User: What surface does this antibody Fv cover on its target, a TIR domain-containing protein from Micromonospora?

Target: MNAFVSYSRRDNPLGRLAEIEALLSRIDTIYIDDLHHPLDVDRHVAVIAALDAADAFIAVASPHYPQTPWTRYEVKEAARRGLPLLLLTETDAIRSARYDELLPSCDRDSLTPQATIATA

Starting design: VH: QVQLVQSGAEVKKPGASVKVSCKASGYTFTNNLMHWVRQAPGQGLEWMGYINTNVDETEYNQKFKDRVTMTRDTSTSTVYMELSSLRSEDTAVYYCARPSGLSRTIKYWGQGTLVTVSS VL: DVVMTQSPLSLPVTLGQPASISCRSSQSLVDVFGTNNLHWFQQRPGQSPRRLIYKVSNRDSGVPDRFSGSGSGTDFTLKISRVEAEDVGVYYCSQRLRQKYTFGGGTKVEIK

The predicted pose of the binder on its target:
Amino acid sequence: MNAFVSYSRRDNPLGRLAEIEALLSRIDTIYIDDLHHPLDVDRHVAVIAALDAADAFIAVASPHYPQTPWTRYEVKEAARRGLPLLLLTETDAIRSARYDELLPSCDRDSLTPQATIATA
Amino acid sequence: QVQLVQSGAEVKKPGASVKVSCKASGYTFTNNLMHWVRQAPGQGLEWMGYINTNVDETEYNQKFKDRVTMTRDTSTSTVYMELSSLRSEDTAVYYCARPSGLSRTIKYWGQGTLVTVSS
Amino acid sequence: DVVMTQSPLSLPVTLGQPASISCRSSQSLVDVFGTNNLHWFQQRPGQSPRRLIYKVSNRDSGVPDRFSGSGSGTDFTLKISRVEAEDVGVYYCSQRLRQKYTFGGGTKVEIK
């Protein structure tokens, strides 16, 4: 399984990204852009190429994850591609998740949680 | 036991439209992409596009973008492919096809629907 | 678009003999994970296509071990070590590197 790892740079410095890589060591191959970005490739091009090639999308839960334009872009492009979603929680647990857990609702209080999670 | 069952063969005149259905069973319908691939008589496979049944979004092969529409009905676990402004070169077998879980490569195919376009 | 070129287009084979099908892509199929995005499908006469092999060499469940895939970059091969009567049909290579499938033109395997 090849997985794309989506994270907020605000919340995840390089040392934390190395820890996340170790936490995900059971996955065959992962893509963490700040660790694995190919030399001399535009970041947008590299990220799209990785999303196109991935088998799964892993979102790293953190306080600023839903707020940054880049993570919102990644979530949207992963959902369009039909990538299965896994969530790395703030307690370093991994679970299945729905894409609507990752984006705020337009017409609701900001604290409304995602109601249902399907496990396969 | 993923199953994809398509609607029956159709005969159309040039300029008409055709809408082919693909009913899915044996998996959670909203979890995956549904692709459409066609095959003209004696020819190879041609990818037309996909619909994401989870978020109701589509990606089309540029060749068909102006003439193809893919839709879904989650209540019946069915996807549809509509091709408009039919030409004789649109005569083909049309397949719906679904990727396997984590490989994201097409694995499961419908039985195919022959669409014949003749004047 | 990535163009996939197969050879030969027609492959008559004696039962029990090996068969080899070549597939060449117009660009490298290596993705950012180091995986080659090359897949093989079989279409028996009168049937829908069937996936044989995904990501170069991974056989699907129920595919006999006489089928093997190899290659990297732009050059790929499907081998059948000992052709059986049920192997008659058309074989297609394919890629989906940018979420858009392109297929090779097909190789028709027939028994002489």
């Amino acid at each position: 399984m090849n997985a794309f790892v989506s994270y907020s740079r605000r919340d995840n410095p390089l040392g934390r990204l190395a820890e996340i890589e170790a936490l995900l060591s059971r996955i065959d191959t992962i893509y963490i852009d700040d660790l694995h970005h190919p030399l001399d490739v535009d970041r947008h091009v590299a990220v799209i190429a990785a999303l196109d090639a991935a088998d799964a999308f892993i979102a790293v839960a953190s306080p600023h994850y839903p707020q940054t334009p880049w993570t919102r872009y990644e979530v949207k492009e992963a959902a369009r591609r039909g990538l299965p979603l896994l969530l790395l929680t703030e307690t370093d647990a991994i679970r299945s998740a729905r894409y609507d857990e990752l984006l705020p609702s337009c017409d609701r209080d900001s604290l409304t949680p995602q109601a249902t999670i399907a496990t396969a | 036991q993923v199953q994809l069952v398509q609607s029956g063969a159709e005969v159309k005149k040039p300029g008409a439209s055709v809408k082919v259905s693909c009913k899915a069973s044996g998996y959670t319908f909203t979890n995956n992409l549904m692709h459409w691939v066609r095959q003209a008589p004696g020819q190879g496979l041609e990818w037309m596009g996909y619909i994401n049944t989870n978020v109701d979004e589509t990606e089309y092969n540029q060749k068909f973008k102006d003439r193809v529409t893919m839709t879904r009905d989650t209540s019946t676990s069915t996807v549809y492919m509509e091709l408009s402004s039919l030409r004789s070169e649109d005569t083909a077998v049309y397949y719906c096809a679904r990727p396997s879980g984590l490989s994201r490569t097409i694995k499961y195919w419908g039985q195919g629907t022959l669409v014949t376009v003749s004047s | 678009d990535v163009v996939m070129t197969q050879s030969p287009l027609s492959l008559p084979v004696t039962l029990g003999q090996p068969a080899s099908i070549s597939c060449r892509s117009s660009q490298s199929l290596v993705d950012v994970f180091g995986t080659n995005n090359l897949h093989w499908f079989q279409q028996r006469p009168g049937q829908s296509p069937r996936r044989l092999i995904y990501k170069v060499s991974n056989r699907d469940s129920g595919v006999p071990d006489r089928f093997s895939g190899s290659g990297s970059g732009t050059d790929f091969t499907l081998k059948i070590s000992r052709v059986e009567a049920e192997d008659v049909g058309v074989y297609y290579c394919s890629q989906r590197l940018r979420q858009k499938y392109t297929f090779g033109g097909g190789t028709k395997v027939e028994i002489k």

Expert: The light chain covers target strand residues N2, A3 and T29 to Y31, plus the helix and loop from A49 to D55. The heavy chain reaches target M1, the helix and loop from A79 to P84, and the region around D55. Numbering runs sequentially along each chain. All structures and binding outcomes here are computed predictions, not measurements.

User: What happens with heavy-chain R104M and light-chain D31N and N37E?

Expert: Predicted affinity is far higher, and this becomes the working design. Heavy-chain R104 hydrogen-bonds to the backbone of target L51 and A54; methionine gives that up and lies against D55, G82 and L83, a partly nonpolar patch that may suit it. Light-chain N31 keeps the contact with target A53, which light-chain E37 now grazes. The pose also shifts, bringing heavy-chain N31, N54 and V55 to target P84, T112 and L111, respectively. No single substitution can take the credit.

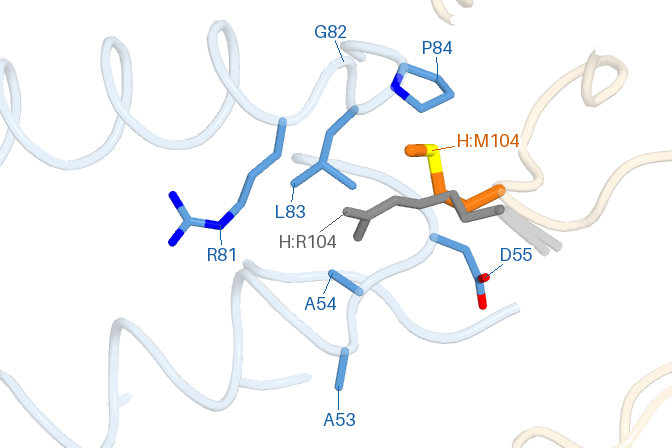
Heavy-chain R104M, with the old side chain gray, the new one orange, and target residues including D55, G82 and L83 blue. Throughout, dashed lines are the polar contacts of just the one model drawn; the discussion ignores those that don't recur across predictions.

User: And heavy-chain T30F and M104K with light-chain F33I?

Expert: This ranks far worse, with no reliable pose to inspect. In the working design, light-chain F33 spreads across target N2, A3, T29 to Y31, A50, A53 and A54, a surface isoleucine probably cannot span. In the heavy chain, K104 puts a charge where methionine meets target L83, and F30 adds bulk at a marginal contact. Any could contribute.

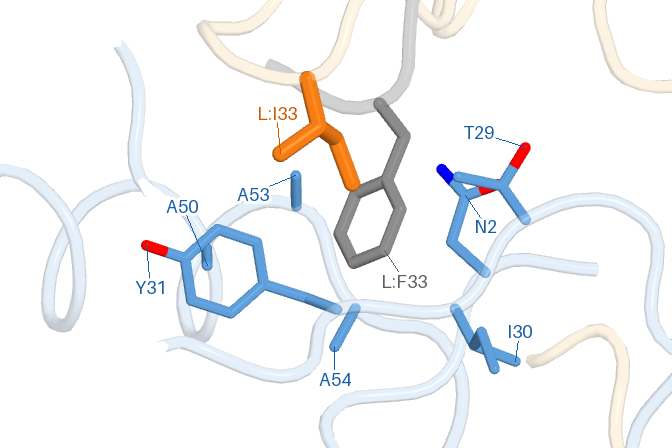
Light-chain F33I beside target N2, T29, Y31 and A53.

User: How about heavy-chain N54L, V55L and T105V with light-chain F33Y?

Expert: It is predicted to bind better and becomes the working design. Light-chain Y33 keeps the ring's contacts and adds a hydrogen bond to the target A50 backbone. As the pose shifts, heavy-chain L54 trades a backbone hydrogen bond with target T112 for contact with Y99, and heavy-chain L55 meets target A79 and R80 instead of A79 and L111. Heavy-chain 105 stays off the target. Added nonpolar contact may help, though the effects are inseparable here.

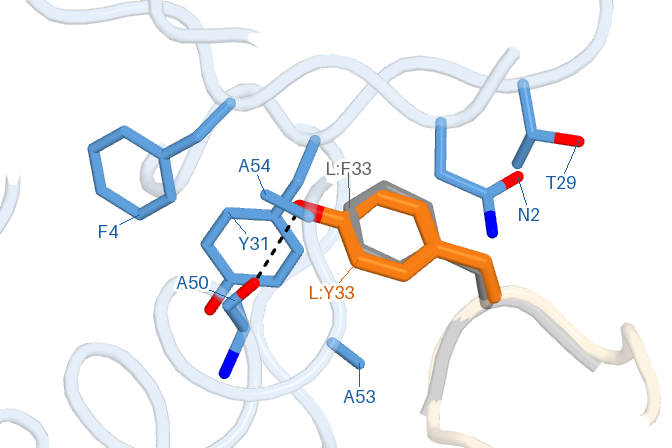
Light-chain F33Y among target N2, Y31, A50 and A53.

User: What do heavy-chain G101L and L102F do?

Expert: The pair outperforms the working design in silico, and both are carried forward. Heavy-chain L102 only brushes target M1 and D55, whereas phenylalanine settles against M1, A56, P84 and L86. Filling that hydrophobic patch is the likely reason. Heavy-chain 101 skims target P84 either way, though replacing glycine could stiffen the loop.

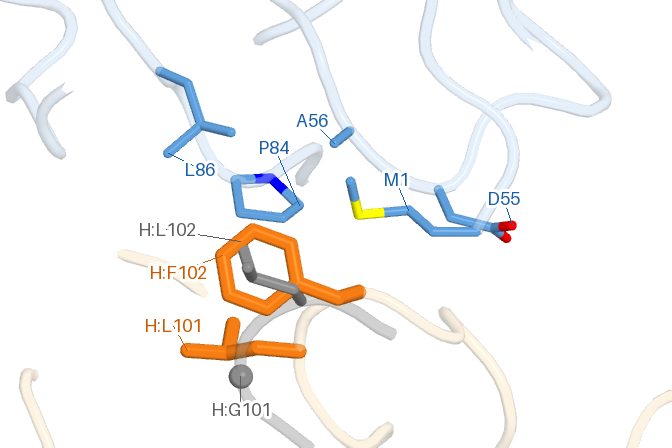
Heavy-chain L102F and G101L near target M1, A56, P84 and L86.

User: What about light-chain Y33D and K55T?

Expert: This is expected to be a far weaker binder, and its placement is uncertain. Aspartate replaces the broad light-chain ring with a short, charged group facing a largely uncharged surface. Threonine removes the light-chain K55 salt bridge to target D55. Either loss could be costly.

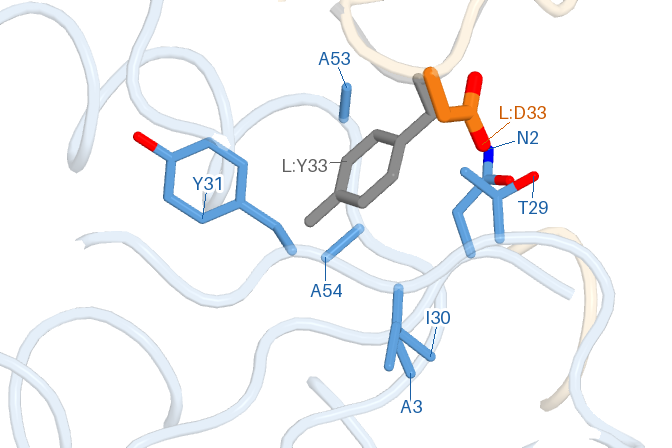
Light-chain Y33D laid onto the working design's pose, near target N2, T29, Y31 and A53.

User: And light-chain Y33F with Q99G?

Expert: Predicted affinity is about the same, so the working design stays. Phenylalanine covers the same target residues as tyrosine without the hydrogen bond to A50, and glycine drops the contact with target R81. Unless the effects cancel, neither the hydroxyl nor the glutamine contributes much.

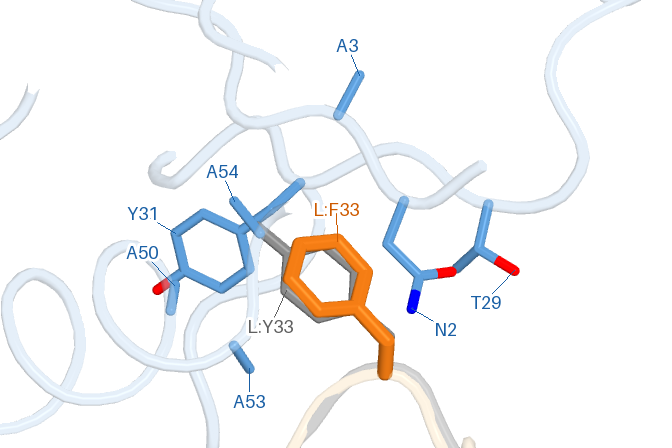
Light-chain Y33F beside target N2, Y31, A50 and A53.

User: How do heavy-chain N52I, L54P and F102W fare?

Expert: They rank worse. Heavy-chain N52 hydrogen-bonds to the backbone of target A79 and R80; isoleucine can only rest against R80, R81 and G82. Proline leaves target Y99 for Q114, while tryptophan keeps phenylalanine's partners. The pose shifts, pulling heavy-chain L33 off target R81 and G82. Disruption around heavy-chain 52 and 54 is a plausible cause.

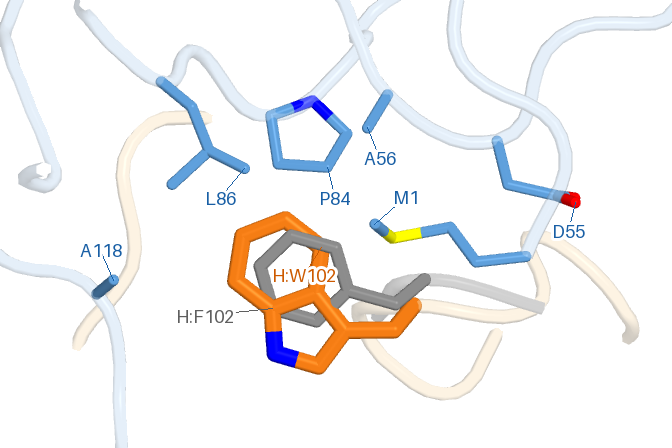
Heavy-chain F102W beside target M1, A56, P84 and L86.

User: What about heavy-chain E57Q with light-chain Y33D and Q99F?

Expert: The combination is predicted to bind far worse, and no dependable complex emerges. Glutamine cannot keep the heavy-chain E57 salt bridge to target R80, aspartate again removes the light-chain ring, and phenylalanine adds bulk near target R81. Y33D is a suspect, but it never acts alone.

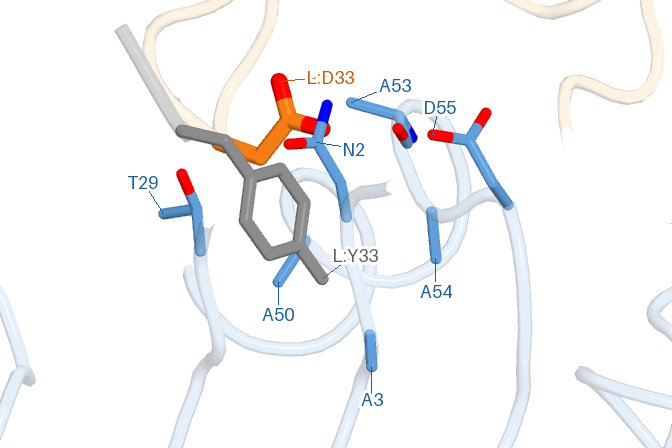
Light-chain Y33D laid onto the working design's pose, near target N2, T29, A50 and A53.

User: And heavy-chain L55T with light-chain N31D and Y33F?

Expert: Predicted affinity is lower. Threonine makes only glancing contact with target A79 and R80, where leucine fits closely. Light-chain D31 still touches target A53 but brings negative charge toward a stretch containing D52 and D55. Y33F again loses only its hydrogen bond, and since it appears tolerated in the earlier step, the other substitutions are likelier causes.

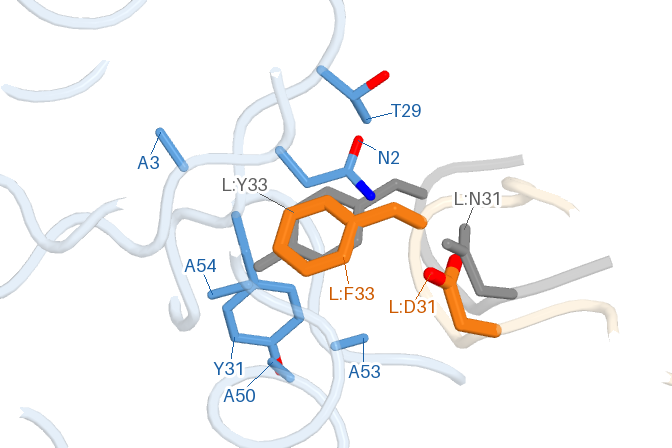
Light-chain Y33F and N31D near target N2, Y31, A50 and A53.

User: What comes of heavy-chain L55Y and S103D with light-chain Y33M?

Expert: This underperforms in silico. Methionine loses target A3, I30 and the hydrogen bond to A50. Heavy-chain Y55 keeps leucine's partners, but heavy-chain D103 sits near target D55, and neighbouring heavy-chain F102 comes away from target M1, A56 and P84. Charge repulsion might displace that loop, compounding the loss of the light-chain ring.

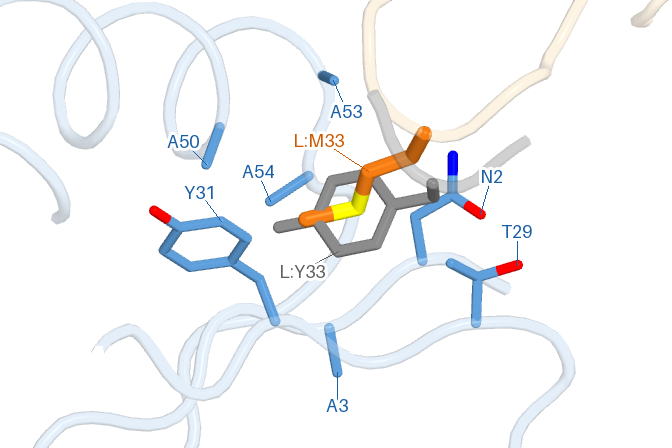
Light-chain Y33M among target N2, T29, Y31 and A53.

User: How about heavy-chain E57D and F102Y with light-chain N31D and Y33R?

Expert: It ranks far worse and has no trustworthy pose, so explanations are tentative. In the heavy chain, the shorter D57 may not reach target R80, and Y102 brings a hydroxyl to a hydrophobic patch. In the light chain, D31 adds charge beside target A53, and R33 replaces the ring with a flexible, charged side chain.

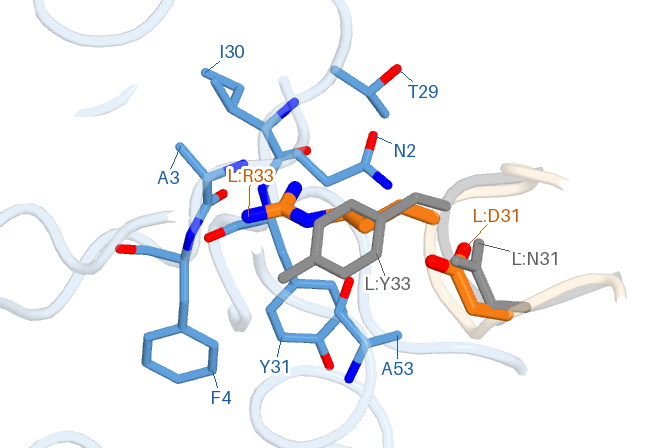
Light-chain Y33R and N31D laid onto the working design's pose, near target N2, T29, Y31 and A53.

User: And heavy-chain L54M and S103N with light-chain Y33I and T35S?

Expert: A much weaker binder is expected. Isoleucine retains only target N2, T29 and A53 from the ring's footprint, and serine loses the light-chain T35 hydrogen bond to target N2. Heavy-chain M54 keeps target Y99 and adds A79, while heavy-chain 103 remains at the edge of target D55. The contacts point mainly to the light chain.

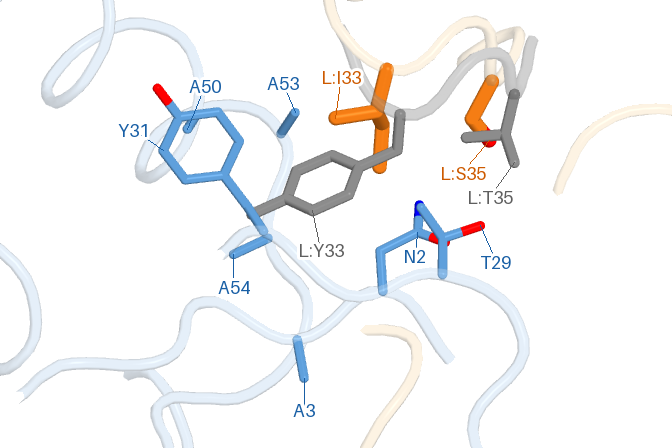
Light-chain Y33I and T35S near target N2, T29, Y31 and A53.

User: What do light-chain T35V and Q99E do?

Expert: They are predicted to bind worse. Valine matches threonine's shape but lacks its hydroxyl, so the hydrogen bond to target N2 disappears. Glutamate loses contact with target R81 instead of forming a salt bridge, perhaps because target D52 is nearby. Since Q99G also gives up R81 at little apparent cost, the missing hydroxyl or added charge seems more important.

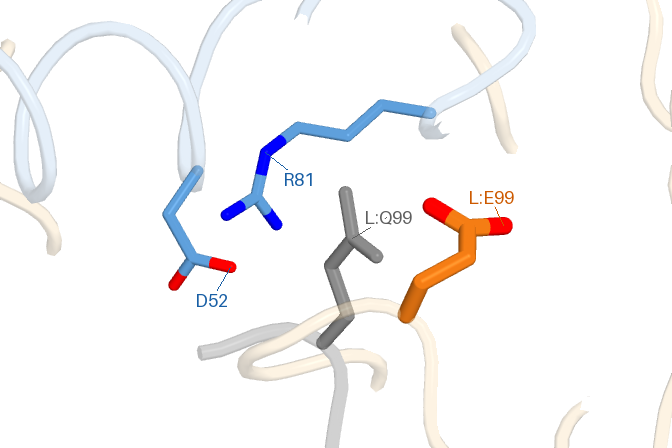
Light-chain Q99E near target D52 and R81.

User: What about heavy-chain L33F, Y50Q, F102W and S103T?

Expert: This set ranks worse, and the contacts do not show why. Heavy-chain F33 still meets target R81 and G82, tryptophan covers the same hydrophobic patch, and threonine still skirts target D55. Only the faint contact between heavy-chain Y50 and target R80 disappears.

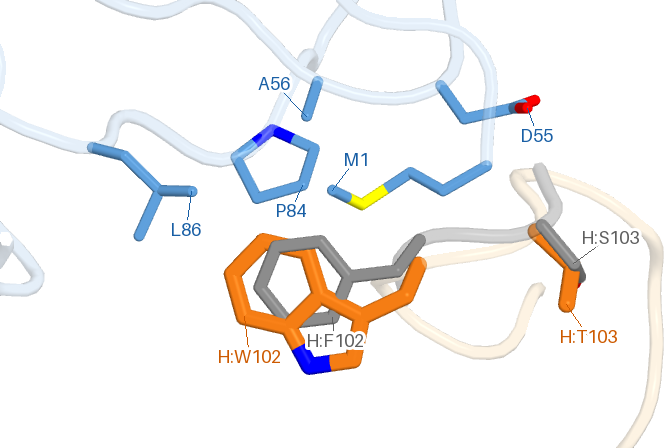
Heavy-chain F102W and S103T near target M1, D55, P84 and L86.

User: And heavy-chain N31S and Y50Q with light-chain Y33H?

Expert: Predicted affinity is lower. Histidine gains a hydrogen bond to target T29 but loses A3, I30, A50 and A54, suggesting that a smaller, more polar ring covers this surface poorly. Light-chain R98 also leaves target D52. Heavy-chain 31 stays marginal near target G82, and Y50Q again drops its light touch on target R80.

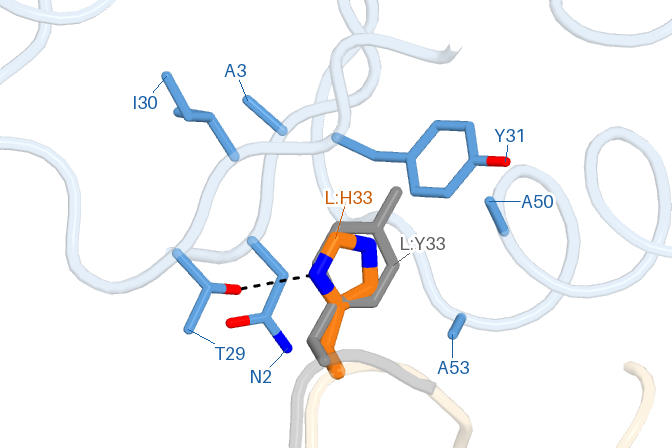
Light-chain Y33H among target N2, T29, Y31 and A53.

User: Which design comes out best overall?

Expert: The working design from the fourth step, which has a confidently modelled interface and is predicted to bind far better than the start. It carries heavy-chain N54L, V55L, G101L, L102F, R104M and T105V, with light-chain D31N, F33Y and N37E.

Final design: VH: QVQLVQSGAEVKKPGASVKVSCKASGYTFTNNLMHWVRQAPGQGLEWMGYINTLLDETEYNQKFKDRVTMTRDTSTSTVYMELSSLRSEDTAVYYCARPSLFSMVIKYWGQGTLVTVSS VL: DVVMTQSPLSLPVTLGQPASISCRSSQSLVNVYGTNELHWFQQRPGQSPRRLIYKVSNRDSGVPDRFSGSGSGTDFTLKISRVEAEDVGVYYCSQRLRQKYTFGGGTKVEIK

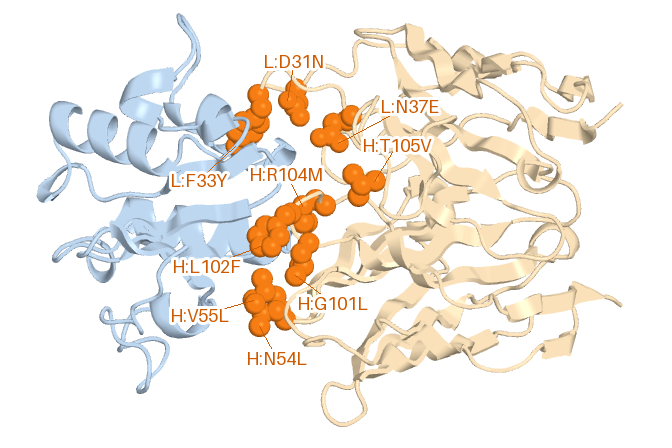
The whole final complex, with the target pale blue, the binder pale orange and side chains that differ from the start as orange spheres.

User: What does this target want from a binder?

Expert: The predictions favor two aromatic anchors: tyrosine or phenylalanine at light-chain 33, between the target's strands and its A50 to A54 stretch, and phenylalanine at heavy-chain 102, against target M1, A56, P84 and L86. They also favor methionine at heavy-chain 104 beside target L83, and leucines at heavy-chain 54 and 55 by target Y99, A79 and R80.

The preferred designs keep hydrogen bonds from heavy-chain N52 to the target backbone and from light-chain T35 to target N2. Salt bridges join heavy-chain E57 to target R80, and light-chain K55 and R96 to target D55.

The predictions argue against smaller, aliphatic or charged residues at light-chain 33, tryptophan at heavy-chain 102, and breaking those polar links. Acids at light-chain 31 or 99 or heavy-chain 103 also accompany lower rankings, although the best design carries light-chain E37 close to target D55. Because every step combines substitutions, these preferences remain inferences.